# Side-chain swaps in a minibinder against a bacterial universal stress protein

Target, a bacterial universal stress protein: MSYQHILVAIDLTDECDPVIRRARVLAQASDATLSMVHIVEPMAMAFGGDVPMDLSQLQQQQFDQAKEKLEKLKEKYPEIKAGESHLVYGQPRQEIHQLAKNQKCDLIVVGSHGRHGLALLLGSTANDVLHGAPCDVLAVRLNKPE

Starting binder, 76 residues: MSSEEEREWREVERLLREAIERAERLRRESGSPDDEVYVNVRGLLFRLVVYRDEDVLEIWLTRGDRRPLVIRIPRR

Folding the sequences together gives this model.
């Protein structure tokens, strides 16, 4: 089996390195394009007190922080070209699937914390990446099984 | 069994064999036995789990929150 374009979805924590390295091994073995994506989820805000915050400023700060982290990560993995590193605003499942379709990726690589199912560090929706996935999925184990 | 039913059964068998073969290949290439591999065959995700006495094929539906469909395949 030879992949042509592998998409690795990451959460911009220290746990992303094992996920990226596993995707890199597969990409090198197949001479495939390697892309990475981080999804910034919409901020849900509850206003307290007398003065509401400007939600657009908070959303921009969130995006800028993610962008800075992603730029540092790109320095660590120079084989992922600038056009293949994506920062996307939206819901993780929807945006990952849409990007994989648009880029014609044939493998999605994600991290997992369990011996069964997927766990994205962005919440409790681990199984959502599997449902409706447009291609093969590799879930990289992040924790040792007991 | 009618010839239409035989044709439909052969198509199901072909689908399952393709899923098993592709899952085995990706598992061999993945680099760690702890990783979970899912192959997409005609819009369905398949995961093959290998036990000593049987293989278990899990089919992850493309919609809904249902648990995977589990098919047990005894070894000869």
């Amino acid at each position: 089996m030879s992949y042509q374009h592998i998409l690795v979805a990451i959460d911009l924590t220290d746990e992303c390195d094992p996920v990226i390295r596993r995707a890199r091994v597969l990409a090198q073995a197949s001479d495939a394009t390697l892309s990475m994506v981080h999804i910034v989820e919409p901020m849900a805000m509850a206003f307290g007190g007398d003065v509401p915050m400007d939600l657009s400023q908070l959303q921009q700060q969130q995006f800028d922080q993610a962008k800075e982290k992603l730029e540092k990560l790109k320095e660590k993995y120079p084989e992922i070209k600038a056009g293949e590193s994506h920062l996307v605003y939206g819901q993780p499942r929807q945006e990952i699937h849409q990007l994989a379709k648009n880029q014609k990726c044939d493998l999605i690589v994600v991290g997992s914390h369990g011996r069964h199912g997927l766990a994205l560090l962005l919440g409790s929706t681990a199984n959502d990446v599997l449902h409706g996935a447009p291609c093969d999925v590799l879930a990289v184990r992040l924790n040792k099984p007991e | 069994m009618s010839s239409e039913e035989e044709r439909e059964w052969r198509e199901v068998e072909r689908l399952l064999r393709e899923a098993i073969e592709r899952a085995e290949r990706l598992r061999r290439e993945s680099g760690s036995p702890d990783d979970e591999v899912y192959v997409n065959v005609r819009g369905l995700l398949f995961r093959l789990v290998v036990y000593r006495d049987e293989d278990v094929l899990e089919i992850w539906l493309t919609r809904g929150d249902r648990r995977p469909l589990v098919i047990r395949i005894p070894r000869r």

The site centers on the target strand running from D136 to R141. In the starting model, the binder's first strand pairs with it, with backbone hydrogen bonds from binder E36 to target A139 and from binder Y38 to target V137. On one side, the binder's first helix lies against target Y3, L107 and L138. On the other, its sheet covers target L130. Both chains have an R22 and an L26, so watch which one is meant.

The structures here are predictions, and every verdict on binding is calculated from their interfaces, with nothing measured. Each step makes one or more swaps in the parent, the best design so far, and is compared with it.

## 1. P68H

Predicted affinity falls with P68H. Neither side chain at this binder loop position holds a steady contact with the target, but binder W60 loses its packing on target L130. Proline restricts the backbone, so replacing it may disturb the neighboring sheet. The parent stays.

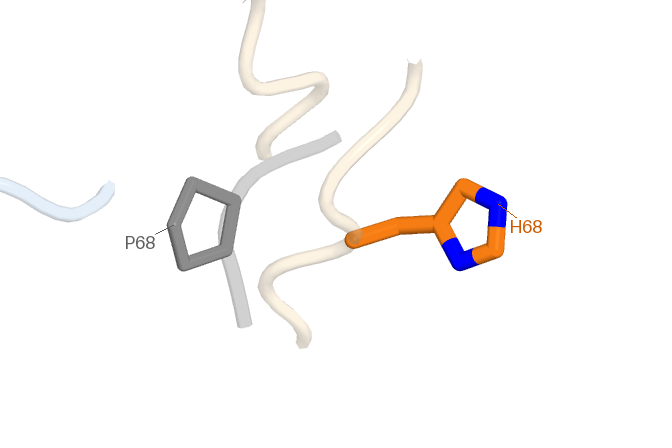
P68H, with the old binder laid onto the new pose, the old side chain in gray and the new in orange; target residues, blue in these close-ups, are too distant to appear. These views use one predicted model apiece and draw its polar contacts as dashes; the text goes by what most predictions agree on, which may be fewer bonds.

## 2. S32Y

S32Y is computed to be unfavorable and is dropped. The serine, in the loop after the binder's first helix, only grazes target R22, whereas tyrosine packs against it. Added contact is evidently not enough, and a bulky ring may be awkward in this loop.

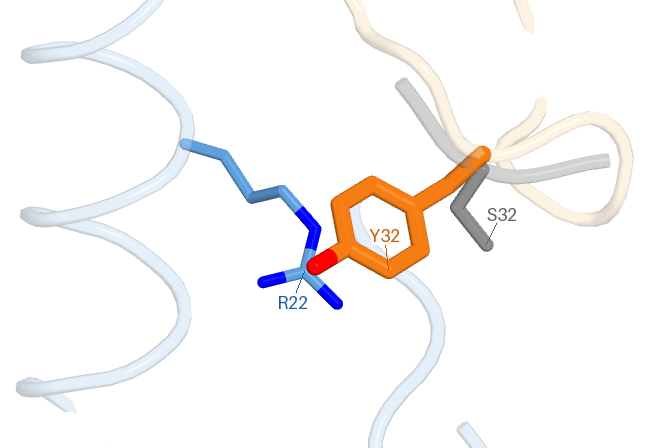
S32Y with target R22.

## 3. L45M + R63E

With L45M + R63E, predicted affinity rises, and the pair becomes the parent. On the binder's second strand, methionine packs on target L130 as leucine did. In a nearby loop, E63 brushes target H131, where arginine had no steady contact. A flexible nonpolar chain may fit better at 45, or the charge reversal may help at 63; this step cannot separate them.

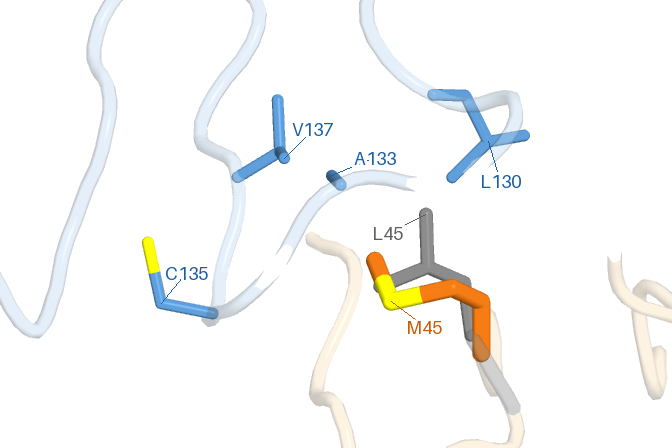
L45M with target L130, A133, C135 and V137.

## 4. S32G

S32G leaves predicted affinity about level, so the parent stays. Serine lightly touches target R22 and K144, and glycine just reaches R22. Binder R22's packing on target M1 and binder G64's backbone hydrogen bond to target H131 also disappear. Neither these contacts nor the serine side chain seem to contribute much.

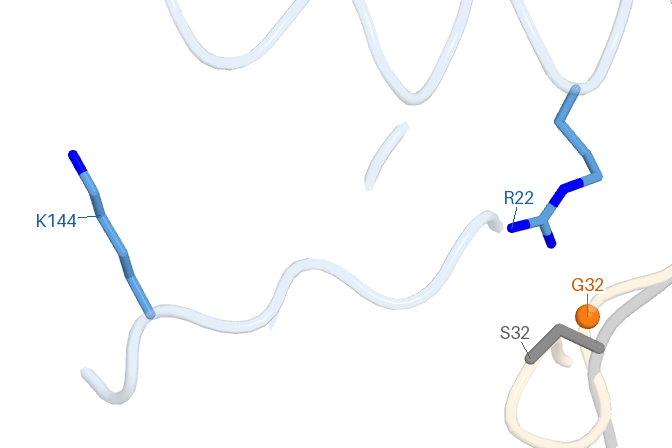
S32G with target R22 and K144.

## 5. D35M

Predicted affinity falls steeply with D35M, which is discarded. Just before the binder's first strand, D35 forms a salt bridge with target R22, hydrogen-bonds to the backbone of target R141 and packs on L138. Methionine packs on target R22, L138 and V140 but makes neither polar bond. The peripheral contacts lost in step 4 go too, but losing them cost little there, so the missing carboxylate is the likelier cause.

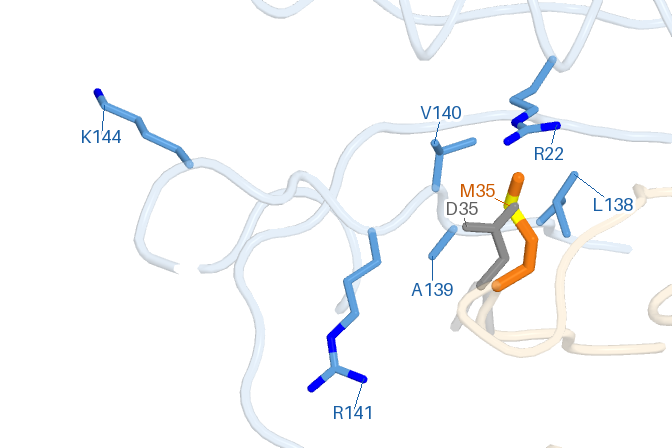
D35M with target R22, L138, V140 and R141.

## 6. E36R

Despite reversing a charge, E36R is computed to be roughly neutral and is not kept. Both residues pair with target A139 through the backbone. That hydrogen bond needs no particular side chain, which probably explains the tolerance.

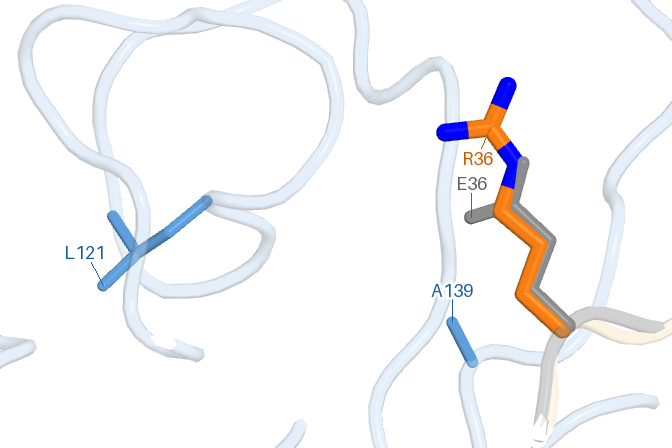
E36R with target L121 and A139.

## 7. Y38R + V39A

Y38R + V39A is computed to be strongly unfavorable, and the variant can no longer be placed reliably on the target. In the parent's first strand, Y38 packs on target L130 and V137 while pairing with V137's backbone, and V39 packs on target D136. Arginine brings charge to a nonpolar patch, while alanine has less bulk and less preference for strands than valine. Either could be responsible, and neither is kept.

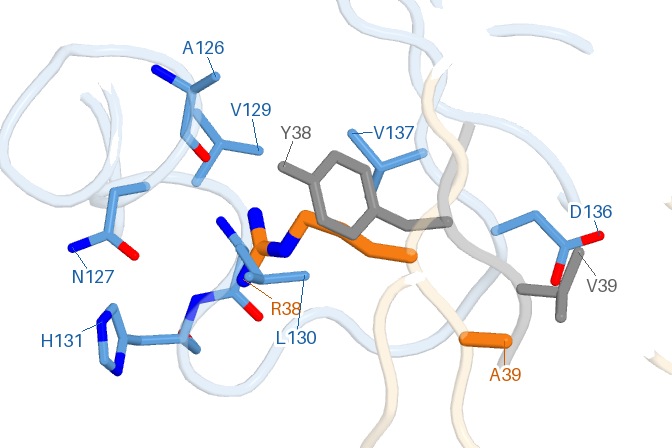
Y38R + V39A laid onto the parent's pose, with target L130, D136 and V137.

## 8. E29L

E29L raises predicted affinity and is carried forward. Glutamate, late in the binder's first helix, only skims target M1, V25 and L26. Leucine packs on target Y3 and L26, plausibly because a nonpolar side chain suits this nonpolar surface. The gain comes despite losing binder G64's hydrogen bond to target H131.

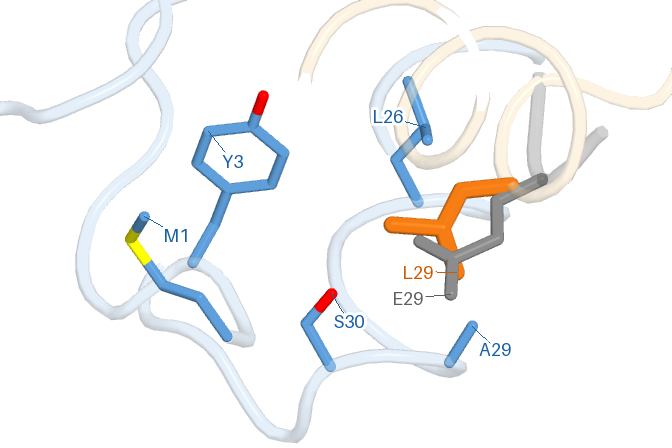
E29L with target M1, Y3, L26, A29 and S30.

## 9. E36Q + R47K

Predicted affinity falls for E36Q + R47K, so the parent stands. Binder Q36 keeps the backbone bond to target A139, and neither residue at 47, on the second strand, has a lasting target contact. The contacts do not explain the loss. Step 6 casts some suspicion on R47K, but it is not tested alone.

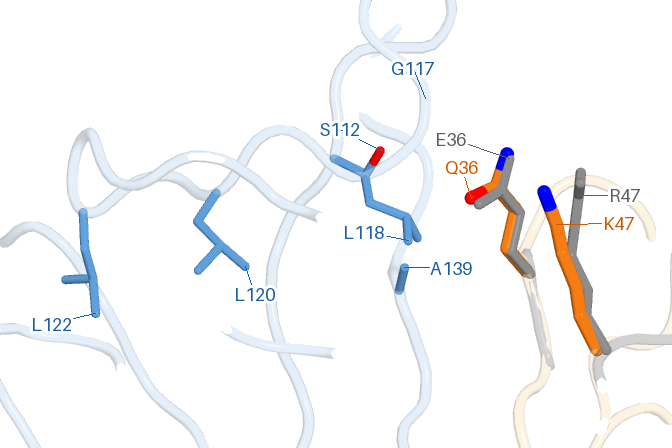
E36Q + R47K with target G117, L118, L120, L122 and A139.

## 10. R22M

R22M is computed to be unfavorable and is set aside. From the first helix, binder R22 forms a salt bridge with target D136, whereas methionine finds no steady partner. The acidic target residue appears to be better served by a long, positive side chain.

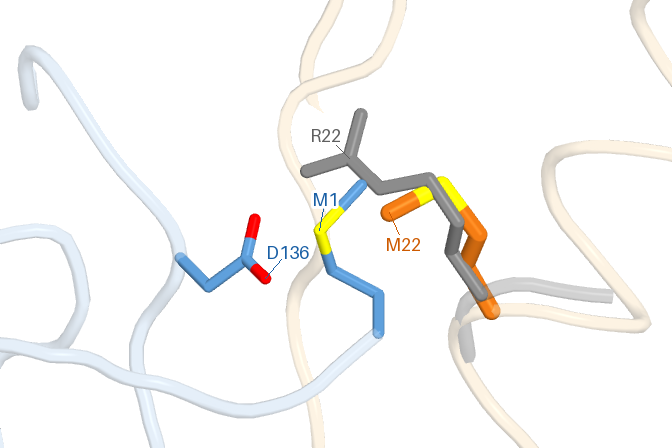
Binder R22M with target M1 and D136.

## 11. V49I

V49I makes little difference to predicted affinity, and the parent is retained. This is a conservative swap on the binder's second strand, and neither residue engages the target consistently.

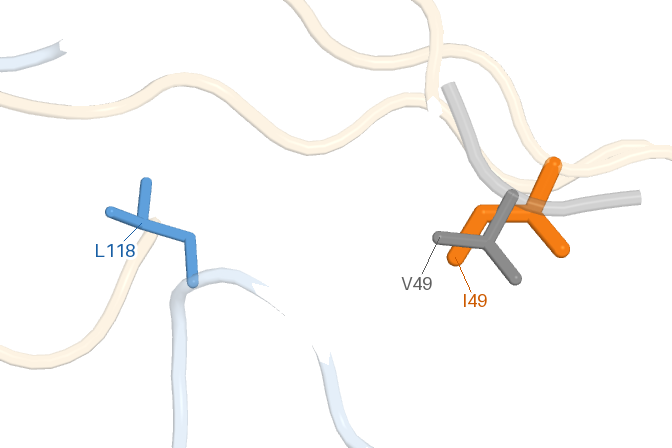
V49I with target L118.

## 12. R22I + Y51F

R22I + Y51F sends predicted affinity sharply down and is rejected. Binder I22 scarcely reaches target D136, and the salt bridge is gone again. Loop position 51 has no steady target contact with either ring. The lost bridge fits step 10, but the larger fall could reflect isoleucine's branched shape, the missing tyrosine hydroxyl, or both.

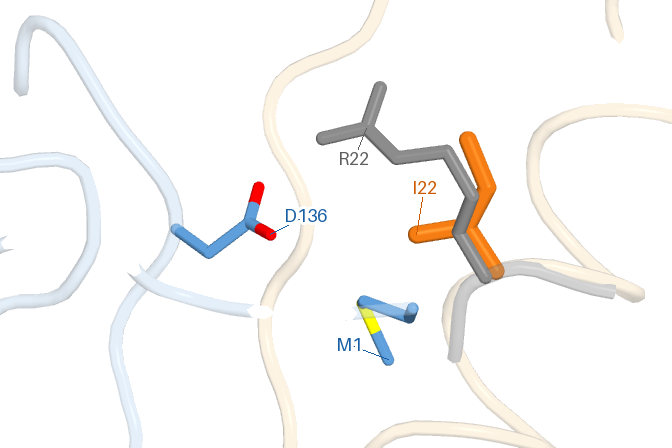
Binder R22I with target M1 and D136.

## 13. D34I + N40D

D34I + N40D is computed to be highly unfavorable, leaving no trustworthy model of the complex. In the parent, binder loop residue D34 packs on target R141. N40, on the first strand, hydrogen-bonds to the backbone of target A133, packs on C135 and bonds to D136 through its own backbone. Aspartate lacks asparagine's side-chain hydrogen-bond donor and would put negative charge near target D136. That is a plausible cause, though D34I may also contribute. Both are dropped.

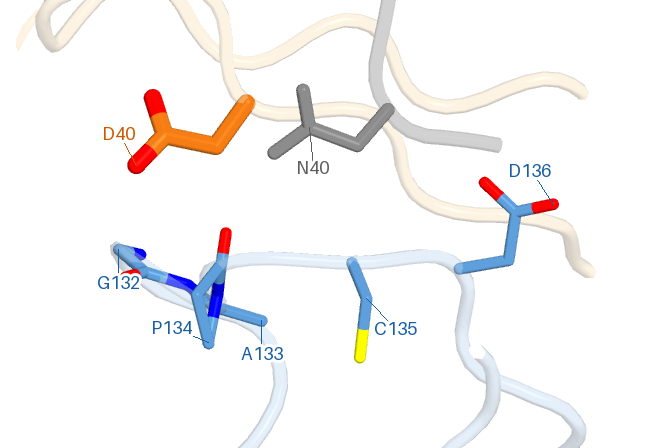
N40D laid onto the parent's pose, with target A133, C135 and D136.

## 14. L26N + E63T

A large fall in predicted affinity follows L26N + E63T, and the parent stays. Binder L26 packs from the first helix onto target Y3 and L107, but asparagine hardly meets Y3. T63 loses the light touch on target H131. The binder also shifts: its L29 leaves target Y3 and gains a backbone hydrogen bond to target R22, and its S30 leaves target L138. This suggests that the helix has lost a nonpolar anchor, although E63T cannot be excluded.

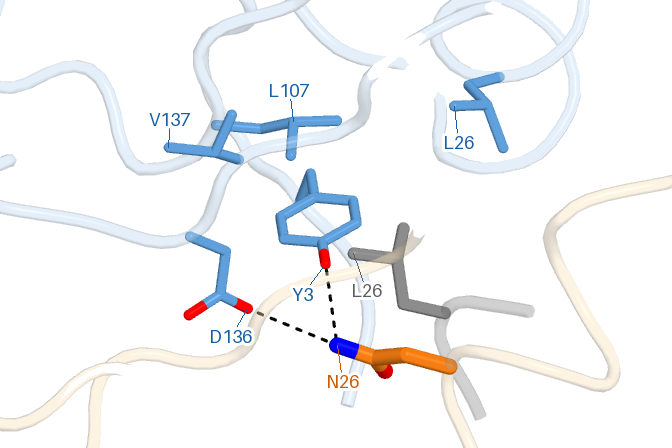
Binder L26N with target Y3, L26 and L107.

## 15. M45Y

M45Y is computed to be very unfavorable and goes no further. Binder M45 packs on target L130. Tyrosine instead lies against target G132 and A133 and hydrogen-bonds to A133's backbone. The rigid ring seems unable to sit where leucine and methionine do, and the new bond does not compensate.

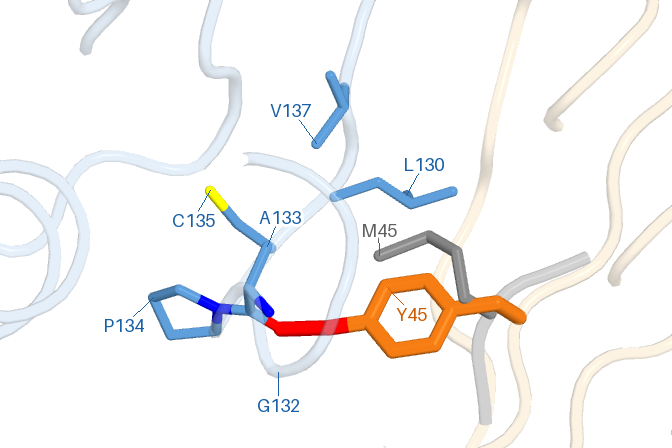
M45Y with target L130, G132 and A133.

## 16. R25M + V39H

Predicted affinity falls heavily with R25M + V39H, and the binder's placement becomes uncertain. In the parent, helix residue R25 packs on target M1, and strand residue V39 on target D136. Both variants that replace V39 lose a dependable pose, hinting that a compact, branched residue matters there, but each carries a second swap. The parent is unchanged.

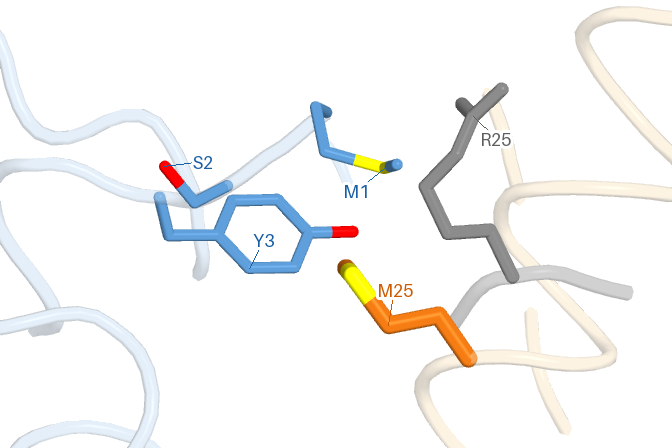
R25M with target M1, S2 and Y3.

## 17. M45K + R72K

M45K + R72K is computed to be markedly unfavorable and is not adopted. Binder K45 makes only glancing contact with target L130, G132 and A133, while position 72, on the fourth strand, has no steady contact before or after. Binder N40 loses its hold on target A133 and C135, binder L29 leaves target Y3, and binder R47 comes near the like-charged target R115. A charge on the nonpolar L130 patch is the likelier culprit, though it is not isolated.

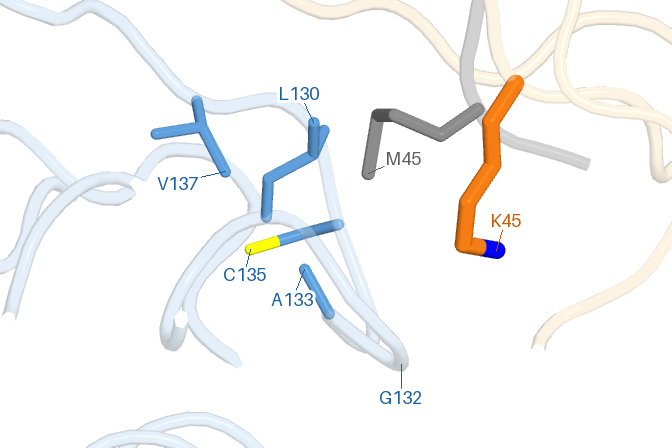
M45K with target L130, G132 and A133.

## 18. S32D + V37A

Predicted affinity rises with S32D + V37A, giving a new parent. Where serine grazed target R22, aspartate packs on it and forms salt bridges with target R22 and K144. Position 37, on the binder's first strand, stays in faint contact with target V137 and L138. Binder M45 gains packing on target D136, while binder D35 loses its packing on L138. Charge pairing would explain why this variant gains when tyrosine and glycine at 32 do not, but V37A may share the credit.

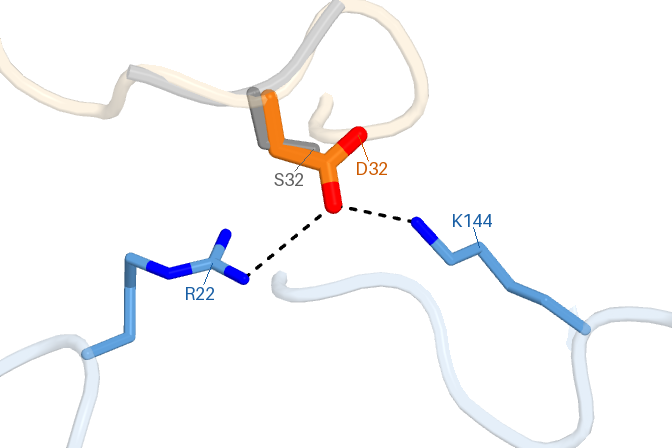
S32D with target R22 and K144.

## The best design

The design from step 18 is the best overall, carrying E29L + S32D + V37A + L45M + R63E. Its predicted affinity is far above the starting binder's, and its interface is modelled with confidence. In this model, binder D34 also forms a salt bridge with target K144, and binder E63 with target R93.

Final binder: MSSEEEREWREVERLLREAIERAERLRRLSGDPDDEAYVNVRGLMFRLVVYRDEDVLEIWLTEGDRRPLVIRIPRR

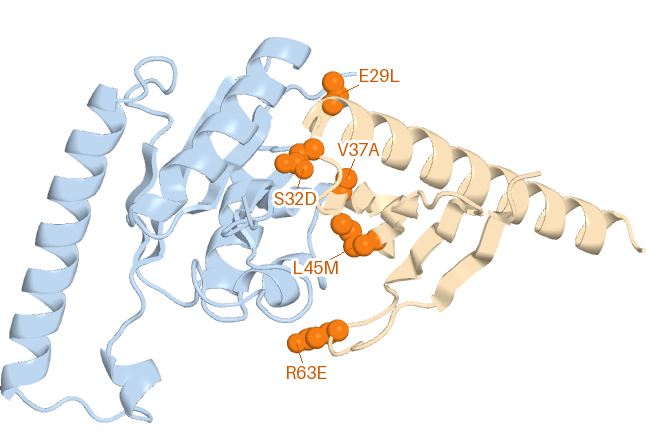
The final complex, with the target in pale blue, the binder in pale orange and side chains that differ from the start as orange spheres.

## What this target wants

The predictions favor a binder strand paired with the target's D136 to A139 stretch. Binder Y38, V39 and N40 are best preserved, although their swaps all come in pairs. Position 36 pairs through its backbone and tolerates arginine as well as glutamate.

On either side, the models prefer nonpolar packing. Leucines at binder 26 and 29 cover the surface around target Y3. Methionine or leucine at binder 45, together with Y38 and W60, covers target L130.

Around these patches, the predictions favor complementary charges: arginine at binder 22 for target D136, aspartate at binder 35 for target R22, and probably aspartate at binder 32 for target R22 and K144.

They discourage trading salt bridges for nonpolar side chains, placing tyrosine at binder 32 or 45, and, less certainly, putting polar or charged residues on the nonpolar patches. Even binder P68, with no steady target contact, is predicted to be better left alone than changed to histidine.